# Designing a nanobody against a Strongyloidea family 92 glycosyltransferase

A loop histidine is the most distinctive residue of this site on a Strongyloidea glycosyltransferase family 92 protein. The starting nanobody meets it with a tyrosine, a tryptophan and a methionine, while also reaching nearby strands and a helix.

Target sequence (possibly a single domain): MTEKPNIGMLQFRTTWVLRNRKPPEKYEGDRTLSEHLPTLVFHNTSAIAPPGHTAKCVLDTRRVLLMWVHHVSIFFPGYDGAGVPTEKALIRHYRDLADDNWGTTWIHEVEKFGNFTMTNYPERLMRVLYANVKNRLSRVYRTL

Starting nanobody: EVQLVESGGGLVQAGGSLRLSCVASGISIANGVLAWYRQPPGNERDWVATIQPTMIQYADSVKGRFTVSRDNAKNTLYLQMNSLEPEDTATYYCWDMRHHIWGQGTLVTVSS

Predicted starting complex, target first:
């Protein structure tokens, strides 16, 4: 605990990154990843949702009494939440809209946050992510 | 039917105050996440403030001048706007996160 030892929850703002391509039928290593890894191939990104909208939380379970999906409803006495500035952290929520009526419902809400733009997953983080995903998939698809 | 209805907009001189109301029907706003947005003429819709059960947050442009509150008994969300500036001229909308609904808006015009 630093200057605010009473923090029981950190709330992160979210952006949507639209997925409009079907998943691959099979895994073929680098060929599949280069064409289908969501963080590599999808870029159409919503404006950042305002505070509290579709947020995600990291919480201290000893300080929170009641939690909903996107916010804390009740803290134990003496504890509060805090919003995380977007320059420190942001959630990129990759959404599949291709076959999902739920996604088409959400699009109308997300458009009200502002215009979509083309963004990339951070290139420095992408190299580590790609390597880790490839390694884990080689374990899954390495046979019997 | 679920509705949000804003009211309280109008014409006001710079430095003046207005209180906007957003009355919800068909849903309860208690323990929910609600927000105020505004759309200046010819511009995009901008976030103003969000109220959550345990947090209230404001856009930098309105901090110290605007106050969000809710009255659970009246199922109403409020926006108290003080020290109004011409740049605050906009249609103001309320929004409910859980039900993904917007009100129809109420126009605020701040004259210099």
């Amino acid at each position: 605990m630093t200057e605010k030892p009473n923090i029981g929850m950190l709330q992160f703002r979210t952006t949507w990154v639209l997925r409009n391509r079907k998943p691959p039928e099979k895994y073929e290593g680098d060929r599949t990843l280069s064409e289908h890894l969501p963080t590599l191939v999808f870029h159409n990104t919503s404006a950042i949702a305002p505070p509290g909208h579709t947020a995600k939380c990291v919480l201290d379970t000893r300080r929170v009494l009641l939690m909903w999906v996107h916010h804390v409803s009740i803290f134990f006495p003496g504890y509060d939440g805090a919003g995380v500035p977007t320059e420190k952290a942001l959630i990129r929520h990759y959404r599949d809209l291709a076959d999902d009526n739920w996604g088409t419902t959400w699009i109308h809400e997300v458009e009200k946050f502002g215009n979509f733009t083309m963004t990339n997953y951070p290139e420095r983080l992408m190299r580590v992510l790609y390597a880790n995903v490839k390694n884990r998939l080689s374990r899954v698809y390495r046979t019997l | 039917e679920v509705q949000l209805v804003e009211s309280g907009g109008g014409l006001v001189q710079a430095g003046g105050s207005l209180r906007l109301s957003c009355v919800a029907s068909g849903i309860s706003i208690a323990n929910g996440v609600l927000a105020w947005y505004r759309q200046p003429p010819g511009n995009e819709r901008d976030w103003v403030a969000t109220i959550q059960p345990t947090m209230i947050q404001y856009a930098d442009s309105v901090k110290g001048r605007f106050t969000v509150s809710r009255d659970n008994a009246k199922n109403t969300l409020y926006l108290q706007m003080n020290s109004l500036e011409p740049e605050d001229t906009a249609t103001y909308y309320c929004w409910d996160m859980r039900h993904h609904i917007w009100g129809q808006g109420t126009l605020v015009t701040v004259s210099s």

All structures and effects on binding are computed, and none has been tested experimentally. Numbering is sequential along each chain rather than following an antibody scheme. Every mutation is in the nanobody, and each trial is compared with the baseline, the best design so far.

1. What happens with N31R in CDR1 and M55L in CDR2? Result: Predicted affinity increases, and this pair enters the baseline. Asn31 only grazes target His71, and Arg31 finds no stable partner. Met55 lies against target Gly81 and Ala82, whereas Leu55 meets Gln11 and Ala82. Nanobody Trp95 and Met97 also gain contact with target Pro50. Leucine may fit this patch of strands better, but its contribution is not isolated.

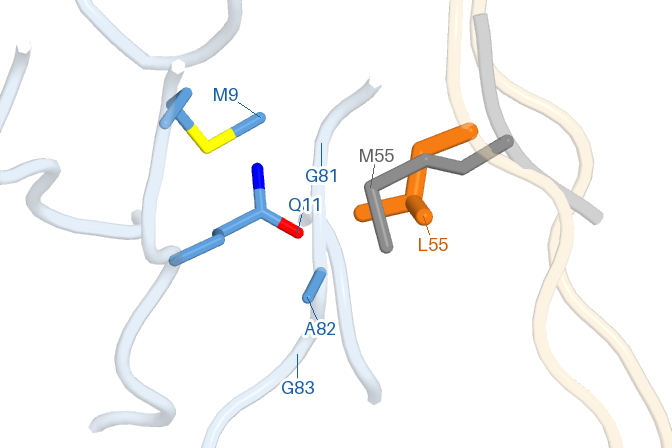
M55L beside target Gln11, Gly81 and Ala82, with the old side chain gray, the new one orange and target residues blue. Only one of the repeated predictions is pictured each time, with dashes for its possible hydrogen bonds; the text counts only contacts that most of the models share.

2. How do L55M and Q57F, both in CDR2, affect the design? Result: Predicted affinity is essentially unchanged, so the baseline stands. Met55 trades target Gln11 for Gly81. Phe57 keeps the contact Gln57 has with target Pro51 and extends it to Gly52. The added aromatic surface could offset the removal of leucine, or both changes could matter little.

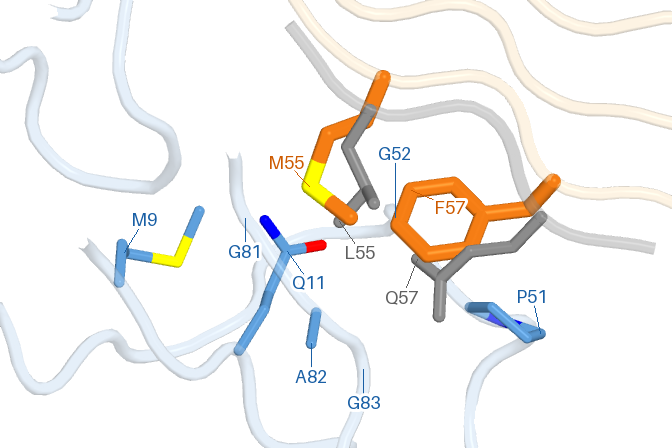
L55M and Q57F with target Gln11, Pro51, Gly52, Gly81 and Ala82.

3. What follows from Q52Y and T54Q in CDR2? Result: Predicted affinity falls sharply, and both are discarded. In the baseline, Gln52 hydrogen-bonds to target Gln11, while Thr54 bonds to the backbone of target Val72 and rests against Ser73 and Phe75. The variant cannot be placed reliably, so its contacts are unknown. A bulky ring may disrupt the glutamine pairing, though either mutation could be responsible.

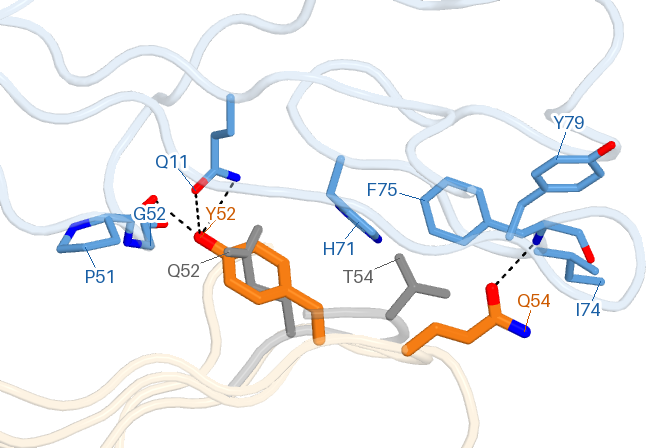
Q52Y and T54Q near target Gln11, His71, Ile74 and Phe75.

4. What is the effect of P53T in CDR2 with W95H in CDR3? Result: The modelled interface deteriorates, and the baseline is retained. Pro53 sits against target His71 and Ser73, whereas Thr53 touches Ser73 and Phe75. Trp95 spans target Pro50, His53, Glu109 and Phe113, but the smaller His95 holds no lasting contact. Losing that broad ring is a plausible cause, as is losing proline's restraint on the loop.

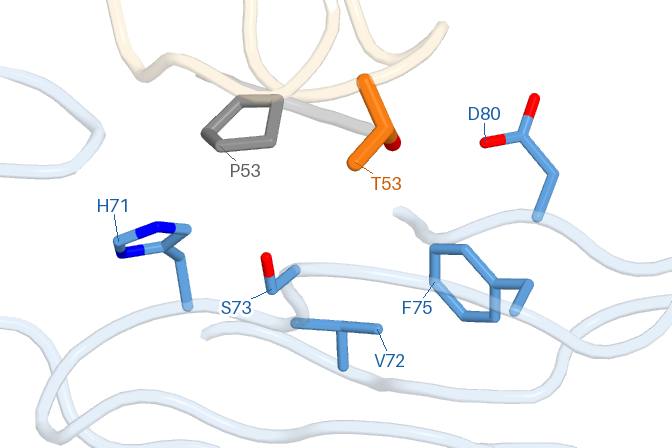
P53T alongside target His71, Ser73 and Phe75.

5. How does CDR2 respond to T50P and T54R? Result: There is no appreciable predicted gain or loss, and neither is kept. Proline at position 50 still touches target Pro51 but lacks threonine's hydrogen bond to its backbone. Arg54 gives up the bond to target Val72, forming instead a salt bridge with Asp80 and hydrogen bonds to the backbones of Tyr79 and Gly81. These may compensate for the lost bonds, though exposed polar contacts often add little because water competes for them.

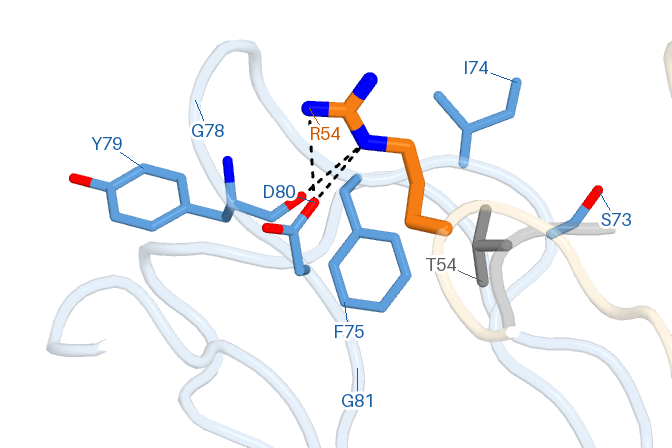
T54R with target Phe75, Tyr79, Asp80 and Gly81.

6. What do T50S and L55V do in CDR2? Result: There is a large predicted loss, leaving the baseline in place. Ser50 stays against target Pro51 but loses the backbone hydrogen bond, despite retaining a hydroxyl. Val55 touches target Gly81 in place of Gln11 and Ala82. Since trial 5 tolerates losing the same bond, valine's short reach is a reasonable suspect, although the two mutations are not separated.

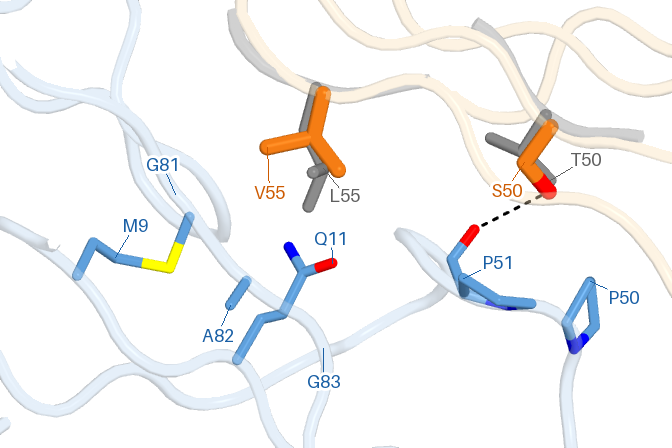
L55V and T50S near target Gln11, Pro51, Gly81 and Ala82.

7. Where do R31N in CDR1 and Q57D in CDR2 lead? Result: Predicted affinity stays about level, and the baseline does not change. Unlike the unengaged arginine, Asn31 touches target Ser73 and uses its backbone to hydrogen-bond to His71. Asp57 meets target Pro51 as glutamine does, suggesting that this position tolerates a negative charge. Elsewhere, nanobody Thr54 switches its hydrogen bond from target Val72 to Gly81.

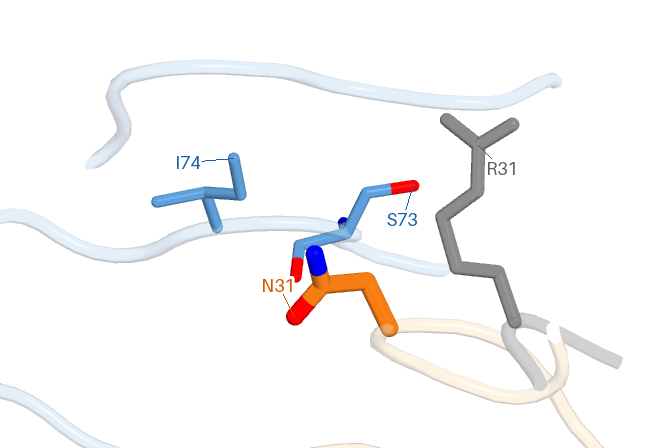
R31N beside target Ser73 and Ile74.

8. What if R31N is paired with V33A, also in CDR1? Result: The modelled interface improves, and both are carried forward. Asn31 again touches target Ser73, where arginine has no steady partner. Ala33 keeps valine's contact with target His71 but drops the one with Gly52. Comparison with trial 7 hints that the smaller side chain helps the loop settle, but that trial also changes position 57, and the contacts offer no clear explanation.

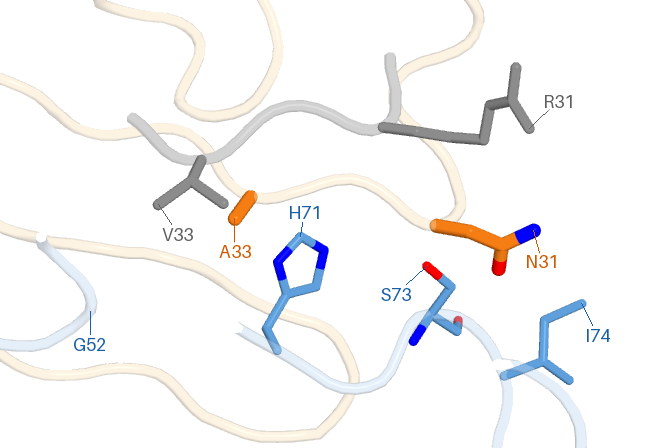
V33A and R31N with target Gly52, His71 and Ser73.

9. How does the design fare with T54Y and Q57N in CDR2? Result: Predicted affinity rises, making this the new baseline. Thr54 touches target Phe75 and Asp80 and bonds to the Gly81 backbone. Tyr54 instead lies against Ile74 and Phe75 and hydrogen-bonds to the Phe75 backbone. Asn57 preserves the contact with target Pro51, and nanobody Leu55 regains target Gln11. Tyrosine is the likelier contributor, since it offers this strand both a nonpolar face and a polar anchor.

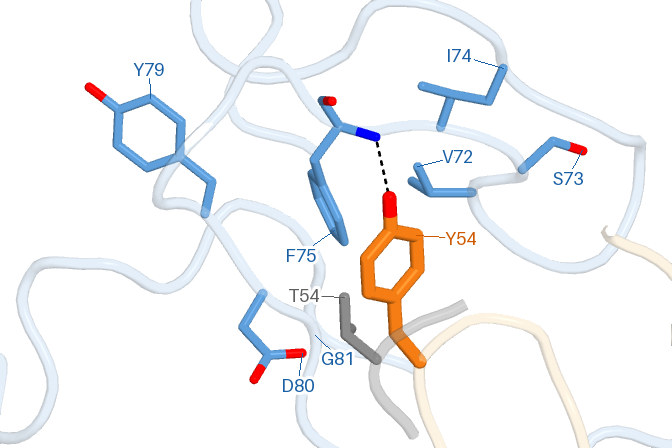
T54Y near target Ile74, Phe75, Asp80 and Gly81.

10. What comes of N31F in CDR1 and P53K in CDR2? Result: Predicted affinity decreases steeply, so neither is adopted. Phe31 reaches target Ile74, whereas asparagine only skims His71 and Ser73. Lys53 hardly meets target Ser73, replacing proline's contact with both Ser73 and His71. Nanobody Tyr54 loses its Ile74 contact and its hydrogen bond. Phenylalanine may displace the tyrosine, or removing proline may loosen the loop that presents it.

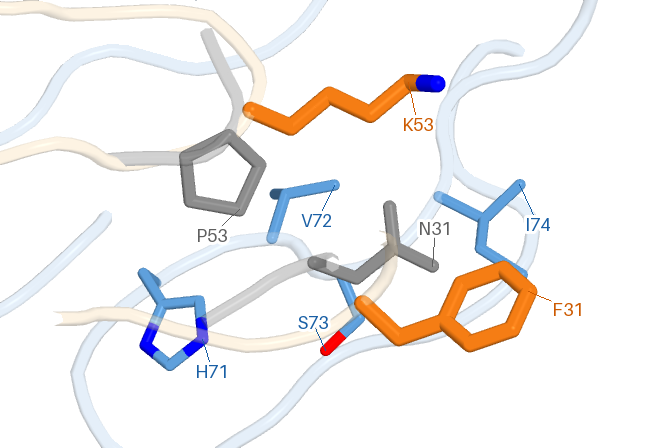
N31F and P53K beside target His71, Ser73 and Ile74.

11. What do R98V and H100W change in CDR3? Result: The pair gives a predicted loss and is set aside. Arg98 lies against target Trp68 and hydrogen-bonds to His71 and Ser73, while Val98 merely brushes His71. Trp100 keeps histidine's contacts with target Trp106 and Glu109 in the helix but loses the hydrogen bond to Glu109. Nonpolar surface apparently fails to replace these polar links.

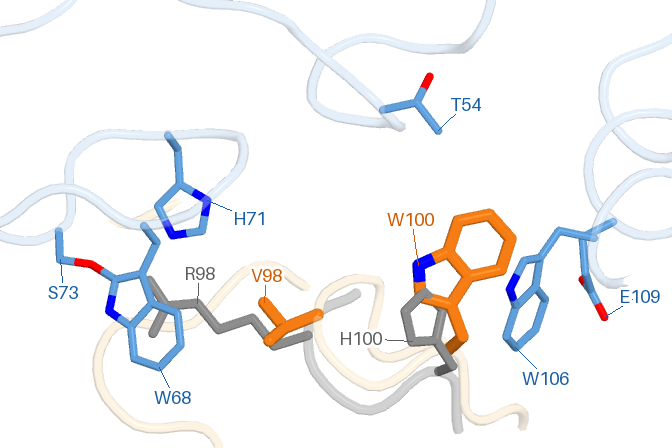
H100W and R98V with target Trp68, His71, Ser73, Trp106 and Glu109.

12. What is the outcome of Y54F in CDR2 with R98K in CDR3? Result: The modelled interface deteriorates markedly, and the baseline holds. Phe54 still touches target Ile74 and Phe75 but has no hydroxyl to bond with the backbone. Lys98 remains against target Trp68 yet loses arginine's bonds to His71 and Ser73. With the ring and the positive charge both preserved, the missing hydrogen bonds are the likely cause, though their shares are unknown.

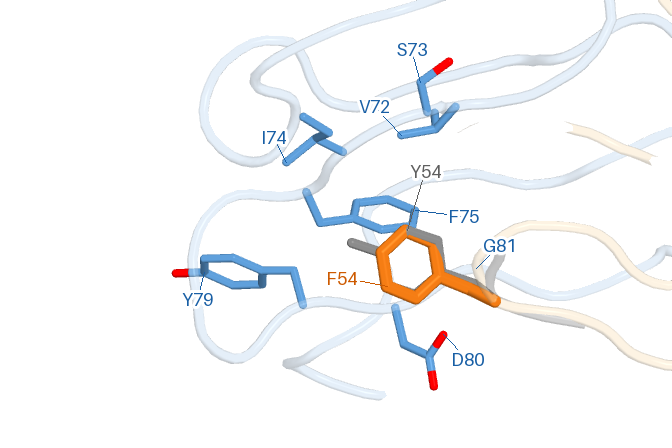
Y54F beside target Ser73, Ile74 and Phe75.

13. How do A35R in CDR1 and L55I in CDR2 perform? Result: Predicted affinity falls a long way, and both are dropped. In the baseline, Ala35 just reaches target His53, and Leu55 rests on target Gln11 and Ala82. No dependable binding orientation emerges for the variant. Arginine may be too large for alanine's space, and isoleucine, which branches near the backbone as valine does, may fit poorly.

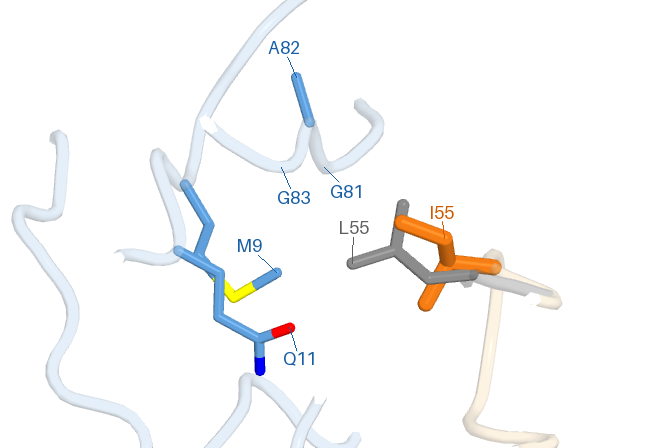
L55I overlaid on the baseline pose, near target Gln11, Gly81 and Ala82.

14. What happens when T50L accompanies Y54F in CDR2? Result: A large predicted loss leaves the baseline as it is. Leu50 touches target Pro51 but cannot make threonine's hydrogen bond. Phe54 keeps target Phe75 while losing Ile74 and the backbone bond. Nanobody Tyr37 also loses its bond to target His53, and Leu55 leaves Gln11 and Ala82. This echo of trial 12 suggests that tyrosine's hydroxyl matters, although Leu50 may also shift the loop.

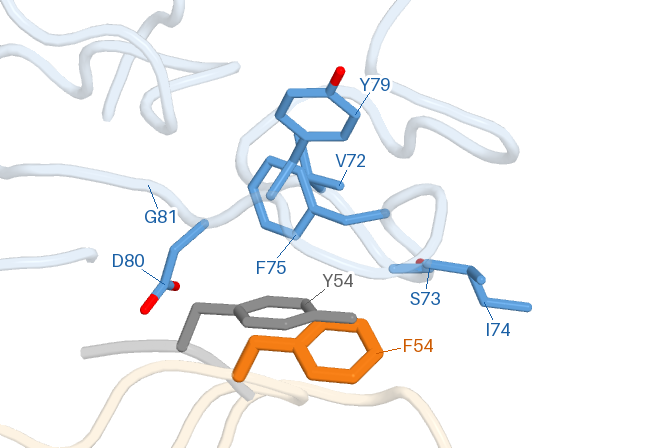
Y54F with target Val72, Ile74 and Phe75.

15. What does A35R in CDR1 do alongside Y54L in CDR2? Result: Predicted affinity decreases greatly, and the pair is not kept. The variant's placement is too uncertain to assign contacts. Leucine lacks both the ring and the hydroxyl that Tyr54 presents to target Ile74 and Phe75. Arg35 also appears in the similarly unresolved trial 13, which points to crowding near target His53 without proving it.

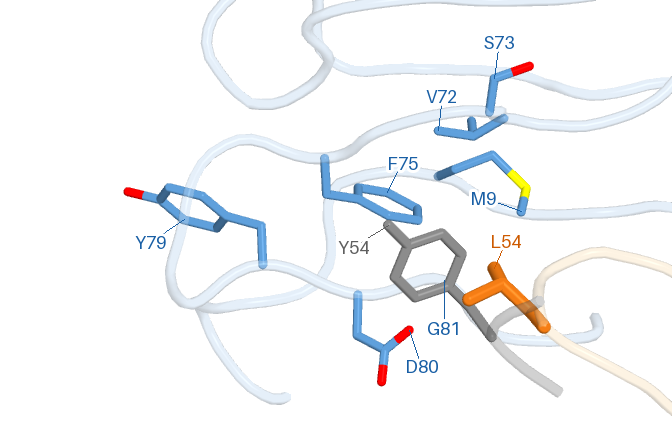
Y54L near target Ser73, Phe75 and Tyr79.

The best design comes from trial 9 and differs from the start by V33A, T54Y, M55L and Q57N. Its predicted affinity is far higher, and its interface is modelled with confidence.

Final nanobody: EVQLVESGGGLVQAGGSLRLSCVASGISIANGALAWYRQPPGNERDWVATIQPYLINYADSVKGRFTVSRDNAKNTLYLQMNSLEPEDTATYYCWDMRHHIWGQGTLVTVSS

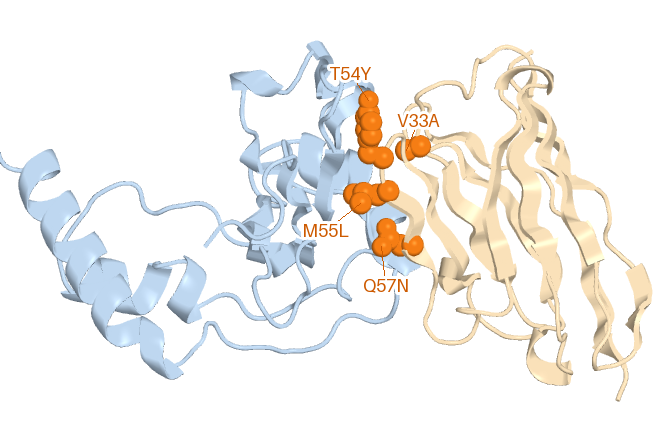
The whole final complex, with the target pale blue, the nanobody pale orange and side chains that differ from the start as orange spheres.

What does this target want from a binder? Because mutations come in pairs, individual preferences remain inferences. Along the target's strands, the predictions favor a ring with a hydroxyl at nanobody position 54, with Tyr54 covering target Ile74 and Phe75 and bonding to the backbone. They also favor a rigid Pro53 against target His71 and Ser73, Gln52 paired with target Gln11, and leucine or possibly methionine at 55 against target Ala82. Arg98 supplies the reach and hydrogen-bond donors to link target Trp68, His71 and Ser73.

At the target's loop, the models favor the broad ring of nanobody Trp95, together with Tyr37 and Met97, around target His53. Nanobody Trp47 and Thr50 meet target Pro51, with threonine bonding to its backbone. At the helix, nanobody His100 bonds to target Glu109, and Trp102 lies against target Lys112. Nanobody position 57 appears permissive, and a small residue suits 33.

The predictions argue against arginine at 35, bulk at 52, valine or isoleucine at 55, and replacing Pro53 or Trp95. They also disfavor substitutions at 54, 98 and 100 that keep surface contact but give up hydrogen bonds.